The target is a bacterial DUF2271 domain-containing protein.

Target sequence: MRPAYLLLAGAVSAPATAQTVSVTVPRLKVAEYHRPYVAGWLEPVSGGPARTVFVWYDVKKGGAEPGTKWLADLRSWWRKGGRSLKLPADGVSGATRAPGTYQIPLPKNLPTGEYVLNVEAARETGGRELVRVPITVPGRGGSATGSTELGSVTVR

Starting minibinder sequence: QDDFPEGREGMSLDSLLRIERPYLDELAEVAAEDRRRNPGAEPGISRSDLRFLIAIRRAIEEARAAQ

Folding the sequences together gives this model.
Amino acid sequence: MRPAYLLLAGAVSAPATAQTVSVTVPRLKVAEYHRPYVAGWLEPVSGGPARTVFVWYDVKKGGAEPGTKWLADLRSWWRKGGRSLKLPADGVSGATRAPGTYQIPLPKNLPTGEYVLNVEAARETGGRELVRVPITVPGRGGSATGSTELGSVTVR
Amino acid sequence: QDDFPEGREGMSLDSLLRIERPYLDELAEVAAEDRRRNPGAEPGISRSDLRFLIAIRRAIEEARAAQ
């Protein structure tokens, strides 16, 4: 005896709205402007490896001065896993951004827990800045504001 | 009492200390690298670094006071 019934696709997958990073690249009044290289990565508070969320660099530049030449100027990111990342990397790497505000979703397969979001910017012949935002995944985000190479950094 | 914790305000003392220590280590490494790249120059610790350090220290002090 087999009752015929619909499998409830109990696809009430958690309404884990993927948390989103909002990063502002400010408009700077400097003599020689270059778009910054920017990386965002998560560090678990409990420990364990950092995870790169995005990196914006000159993806299409090749030859004697490839776009990867300046990635080590993202000094904290370089130390926290950027050096080992094979680039370009789908879903992670992209071109540098004009001034503006950009949305980047956090990875969907993040373990539950507390993290620090780091956003680091480095500009050819310019400055470097690192902004850090403690967050909970899933959960509430946070915000912080840069003062030179970055504007607001918010996680929602 | 408090709503769902977010940012530094909702974190335990242990979590706050686990954030602070690697951050201080990273700042030291950046400063050491700056000295190697340009001996004699001031280390490039940003206002954003200072804001974060101040905020995390305040959160730690508040968490200790609530024990």

The structures and binding effects described here all come from computational predictions, not from measurements.

## Trial 1: E26→R and S48→Q

Pairing E26→R in the binder's first helix with S48→Q in its second sent computed binding far down. In the starting design, E26 formed a salt bridge with target R79 and a hydrogen bond with target S76, while S48 hydrogen-bonded to target E129. The variant could not be placed reliably on the target. An arginine facing R79 would plausibly be repelled, but the blame cannot be divided between the two mutations.

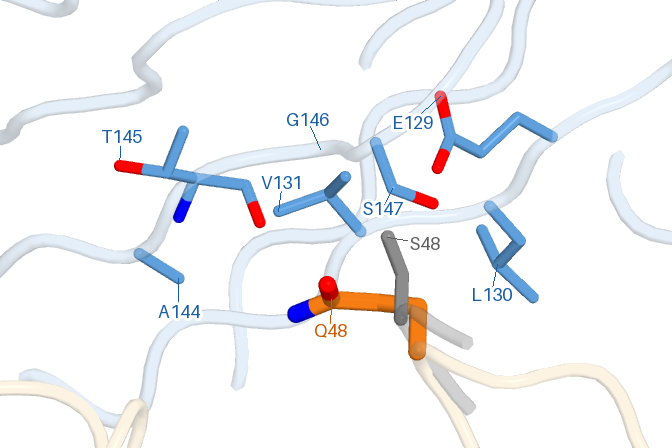
The binder's S48→Q mutation near target E129, V131 and T145, with the old side chain in gray, the new one in orange and target residues in blue. Each close-up shows one of several predicted models, with close polar atoms joined by dashes; only those that persist from model to model count as bonds in the text.

## Trial 2: Y23→S

Y23→S, in the binder's first helix, brought a large predicted loss. The tyrosine had rested against target R132, and without it no dependable bound arrangement emerged. An aromatic ring offers a broad surface for an arginine to lie along, which serine is probably too small to replace.

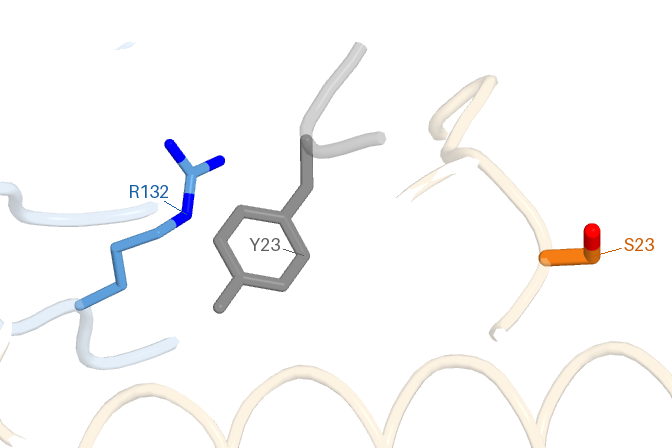
Y23→S beside target R132, with the variant overlaid on the earlier design's pose.

## Trial 3: G7→I

In the loop ahead of the binder's first helix, G7→I was expected to reduce affinity sharply. The glycine's backbone had hydrogen-bonded to the backbone of target G141. The variant's binding mode was uncertain, but a bulky, branched side chain may have hindered that close approach or restricted the loop's shape.

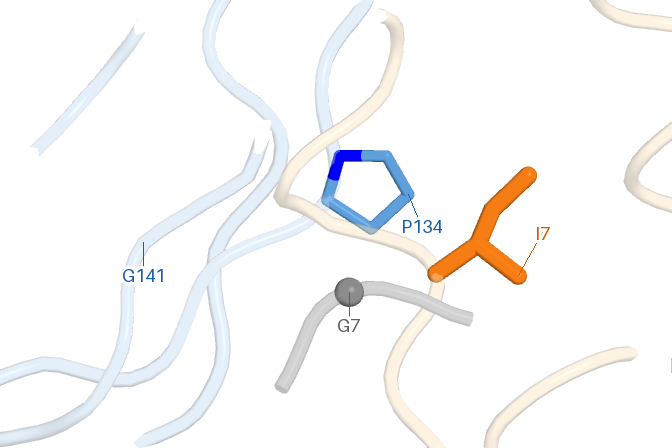
G7→I near target P134 and G141, with the variant superimposed on the earlier design's pose.

## Trial 4: F52→E

Computed binding fell steeply with F52→E in the binder's second helix. The phenylalanine had packed against target R132 and P134, and the variant gave no trustworthy complex to inspect. Glutamate could in principle pair with the arginine, so the result suggests that the ring's surface mattered more here than an opposite charge.

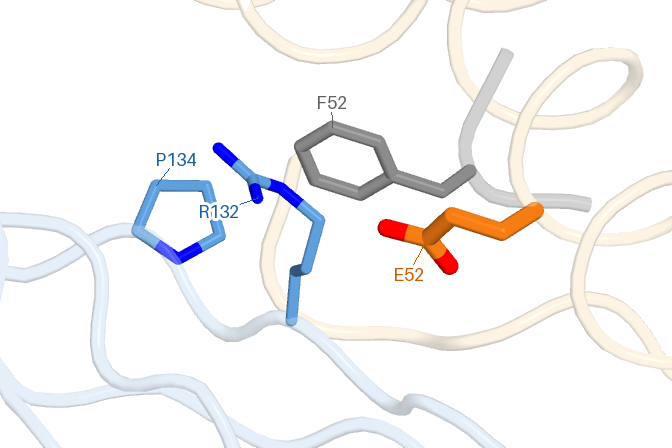
F52→E with target R132 and P134.

## Trial 5: R37→Q and D49→N

A binder carrying R37→Q in the first helix and D49→N in the second was far inferior by the score. R37 had made a salt bridge with target D73, though it also sat near the like charge of target R75. Q37 gave up that bridge and only grazed R75.

N49 hydrogen-bonded to target R132, whereas D49 had merely brushed target L130. Elsewhere, binder E26 gained a salt bridge with R132 but came close to the target's negative E43. The lost bridge or the new repulsion may have contributed, although neither mutation was tested alone.

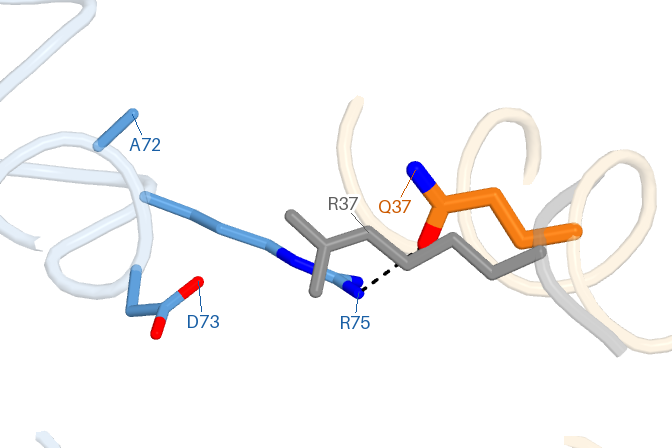
R37→Q alongside target A72, D73 and R75.

## Trial 6: F52→G

Removing a binder side chain altogether with F52→G was expected to hurt badly. No ring remained to cover target R132 and P134, and the variant's position on the target was unresolved. Besides losing that packing, the second helix may have been loosened by the flexible glycine.

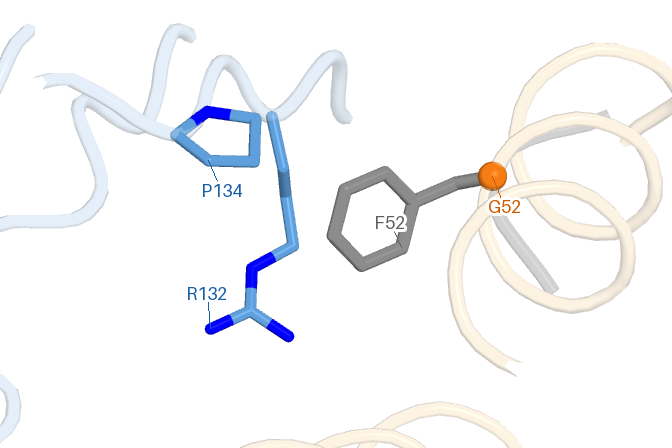
F52→G next to target R132 and P134.

## Trial 7: V30→Y

V30→Y, in the binder's first helix, produced a predicted gain and replaced the start as the running best. Valine had packed against target R128. Tyrosine instead lay against R75 and R79 on a target helix and hydrogen-bonded to S76, so its longer reach and polar tip probably suited this patch.

Nearby binder residues adjusted too. E26 traded its salt bridge with target R79 for one with R132, and E33 gained one with target R75. The benefit may reflect this wider rearrangement.

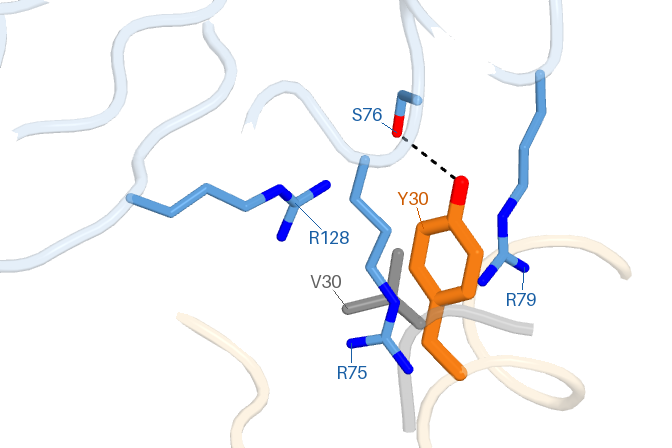
V30→Y among target R75, S76, R79 and R128.

## Trial 8: R8→F

Computed binding went up with R8→F in the binder's opening loop, and the mutation joined Y30 in the running best. Arginine had made only glancing contact with target P134, whereas phenylalanine settled against it. Aromatic rings often pack well on proline's nonpolar ring, which likely explains the gain, even though binder F52 lost its own contact with P134.

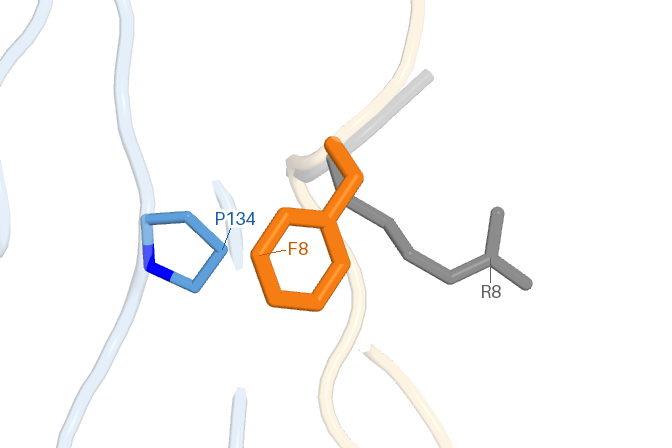
R8→F beside target P134.

## Trial 9: Y23→F and Y30→D

Together, Y23→F and Y30→D in the binder's first helix were expected to enhance affinity, and both were carried forward with F8. F23 leaned on target R132 just as tyrosine had. Set beside the serine result, this suggests that the ring mattered more than the hydroxyl.

D30 exchanged tyrosine's packing and hydrogen bond for salt bridges with target R75, R79 and R128. Binder E26 also switched its bridge from target R132 back to R79, while binder E29 lost a bridge to R79. A negative charge amid arginines is an appealing explanation, but the gain belongs to the pair of mutations.

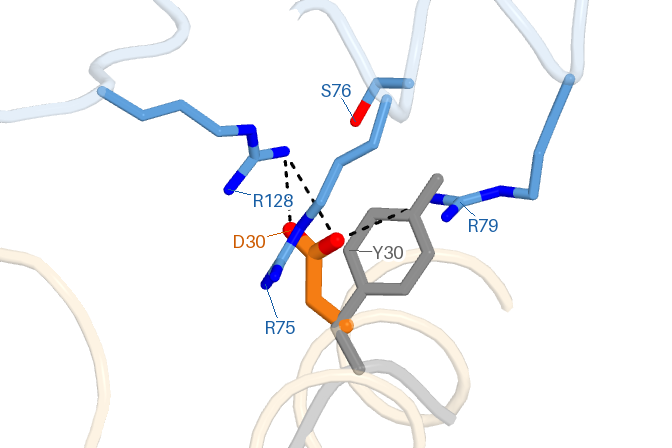
Y30→D with target R75, S76, R79 and R128.

## Trial 10: E6→Q

E6→Q, in the binder's opening loop, left computed binding about the same and was not kept. Both residues hydrogen-bonded through their backbone to the backbone of target S143. Such a bond needs no particular side chain, which probably made the charge dispensable.

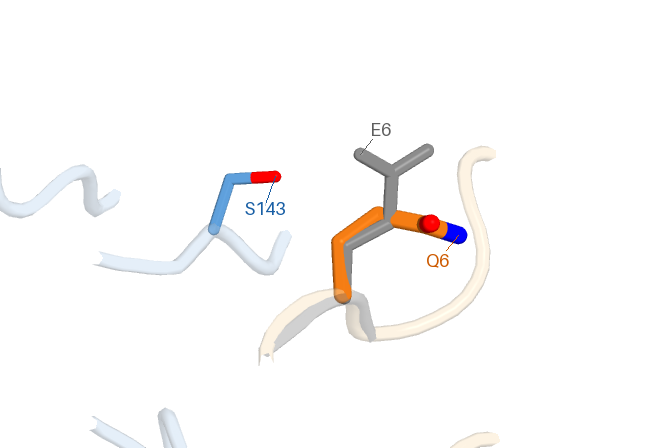
E6→Q next to target S143.

## Trial 11: D49→V

Neither a predicted gain nor a loss followed from D49→V in the binder's second helix, so the running best stood. In that design D49 formed a salt bridge with target R132, which valine scarcely reached. Binder E26 meanwhile gained a hydrogen bond to target S76 and lost its contacts with K80. These shifts may have balanced out, or the D49 bridge may have been worth little.

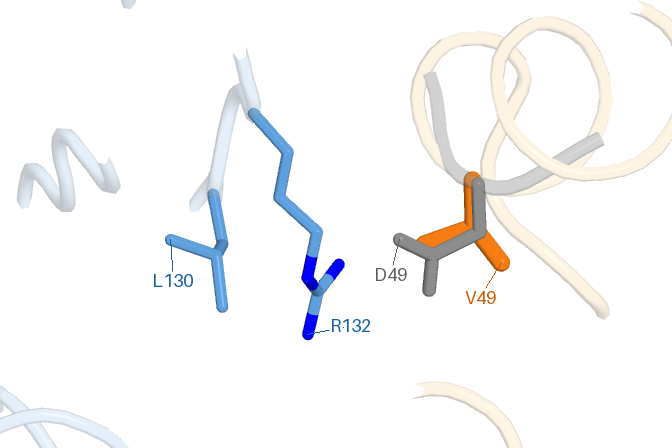
D49→V near target L130 and R132.

## Trial 12: E6→N and F52→Y

Combining E6→N in the binder's loop with F52→Y in its second helix was a near tie by the score, and neither was retained. N6 kept the backbone bond to target S143 and added further hydrogen bonding to that residue. Y52 preserved the packing against target R132, consistent with either ring serving there. The extra hydrogen bonds brought no evident benefit, perhaps because they only replaced bonds to water.

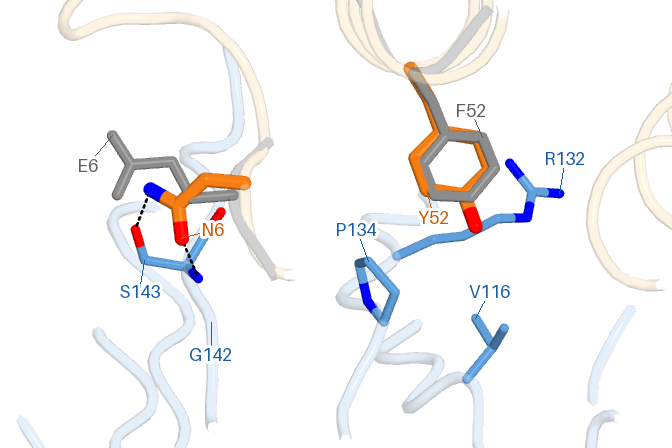
E6→N and F52→Y with target V116, R132, P134, G142 and S143.

## Trial 13: D34→L

D34→L, late in the binder's first helix, was expected to leave affinity essentially unchanged, and aspartate stayed. Its salt bridge with target R75 gave way to leucine packing on the same residue. Arginine has a hydrocarbon stem as well as a charged tip, so one kind of contact may have substituted for the other.

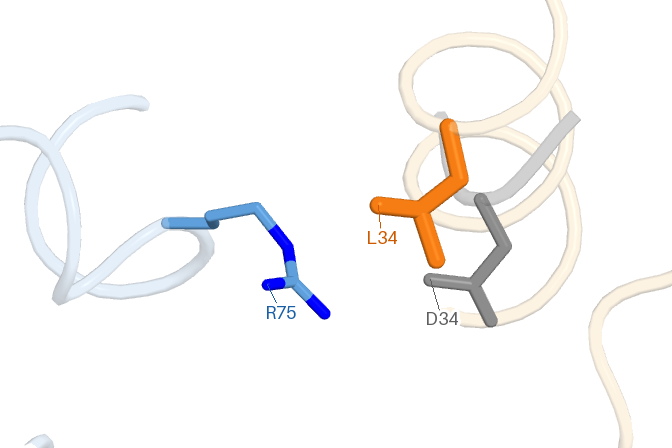
D34→L beside target R75.

## Trial 14: G7→H and E29→W

With G7→H in the binder's loop and E29→W in its first helix, computed binding went down, and the pair was dropped. G7 had only skimmed the target in the running best. Histidine packed against target G142 and hydrogen-bonded to R140 and S143, while tryptophan extended position 29's contact from target R79 to R75 as well.

However, binder P5 lost its packing on target A144, E6 its backbone bond to target S143, and M11 its packing on target P134. Disturbing the loop may have cost more than the new contacts supplied, though neither mutation's effect was isolated.

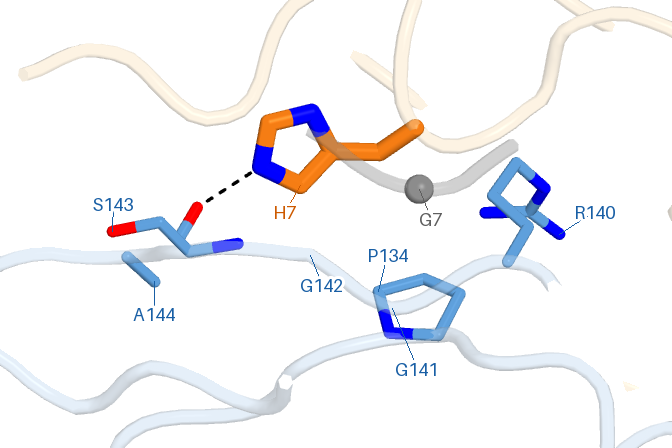
G7→H near target P134 and the stretch from R140 to A144.

## Trial 15: E6→D

Shortening a binder loop residue with E6→D made no appreciable difference to computed binding, so E6 remained. Aspartate held the backbone bond to target S143 and added a hydrogen bond to that residue's backbone. As with glutamine and asparagine, the side chain's identity seemed to matter little.

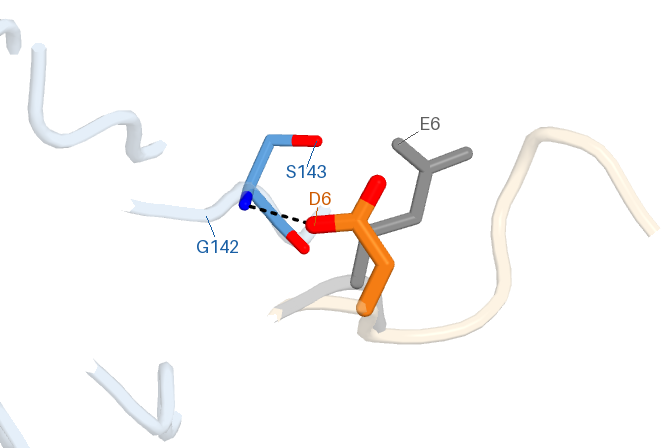
E6→D with target G142 and S143.

## Trial 16: F52→S

F52→S, in the binder's second helix, caused a large predicted loss and was discarded. Phenylalanine had rested on target R132, but serine made no consistent contact with the target. Binder P5 and M11 also lost their packing on target A144 and E114, respectively, although binder R51 gained a hydrogen bond to target T145. Together with the glutamate and glycine variants, this points to a need for a large, probably aromatic side chain.

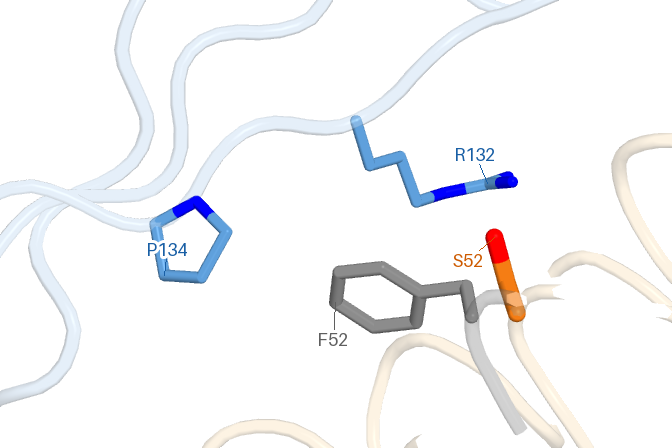
F52→S near target R132 and P134.

## The final design and what the target wants

The best design overall came from trial 9. It differed from the start by R8→F, Y23→F and V30→D, and was far superior to it by the score, with a confidently predicted interface.

Final sequence: QDDFPEGFEGMSLDSLLRIERPFLDELAEDAAEDRRRNPGAEPGISRSDLRFLIAIRRAIEEARAAQ

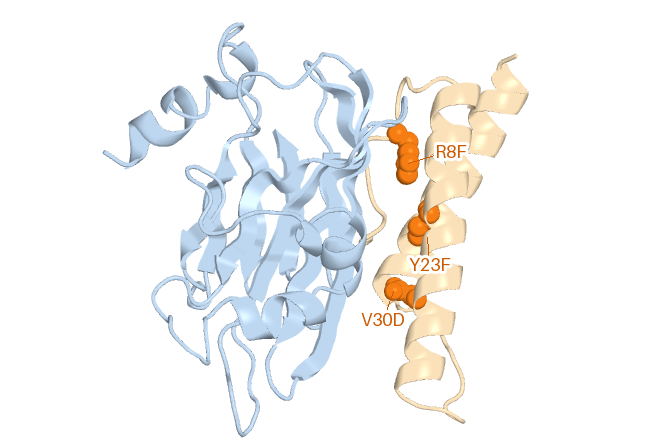
The whole final complex, with the target in pale blue, the binder in pale orange and the side chains that differ from the start as orange spheres.

The predictions favor aromatic rings at binder positions 23 and 52, against target R132, and at position 8, against target P134. They also favor an acidic face on the first helix, with E26 and D30 meeting the target's basic patch of R75, R79, K80 and R128. Binder M11, S15, R18 and I19 contacted the surface formed by target V45, E114, V116 and P134, but their preferences went untested.

There was latitude for other polar residues at binder position 6, leucine at 34 and valine at 49. The predictions argue against serine at 23, small or acidic residues at 52, and bulk in place of G7. On the less direct evidence of paired mutations, they also favor keeping position 26 negative and leaving R37 and S48 in place.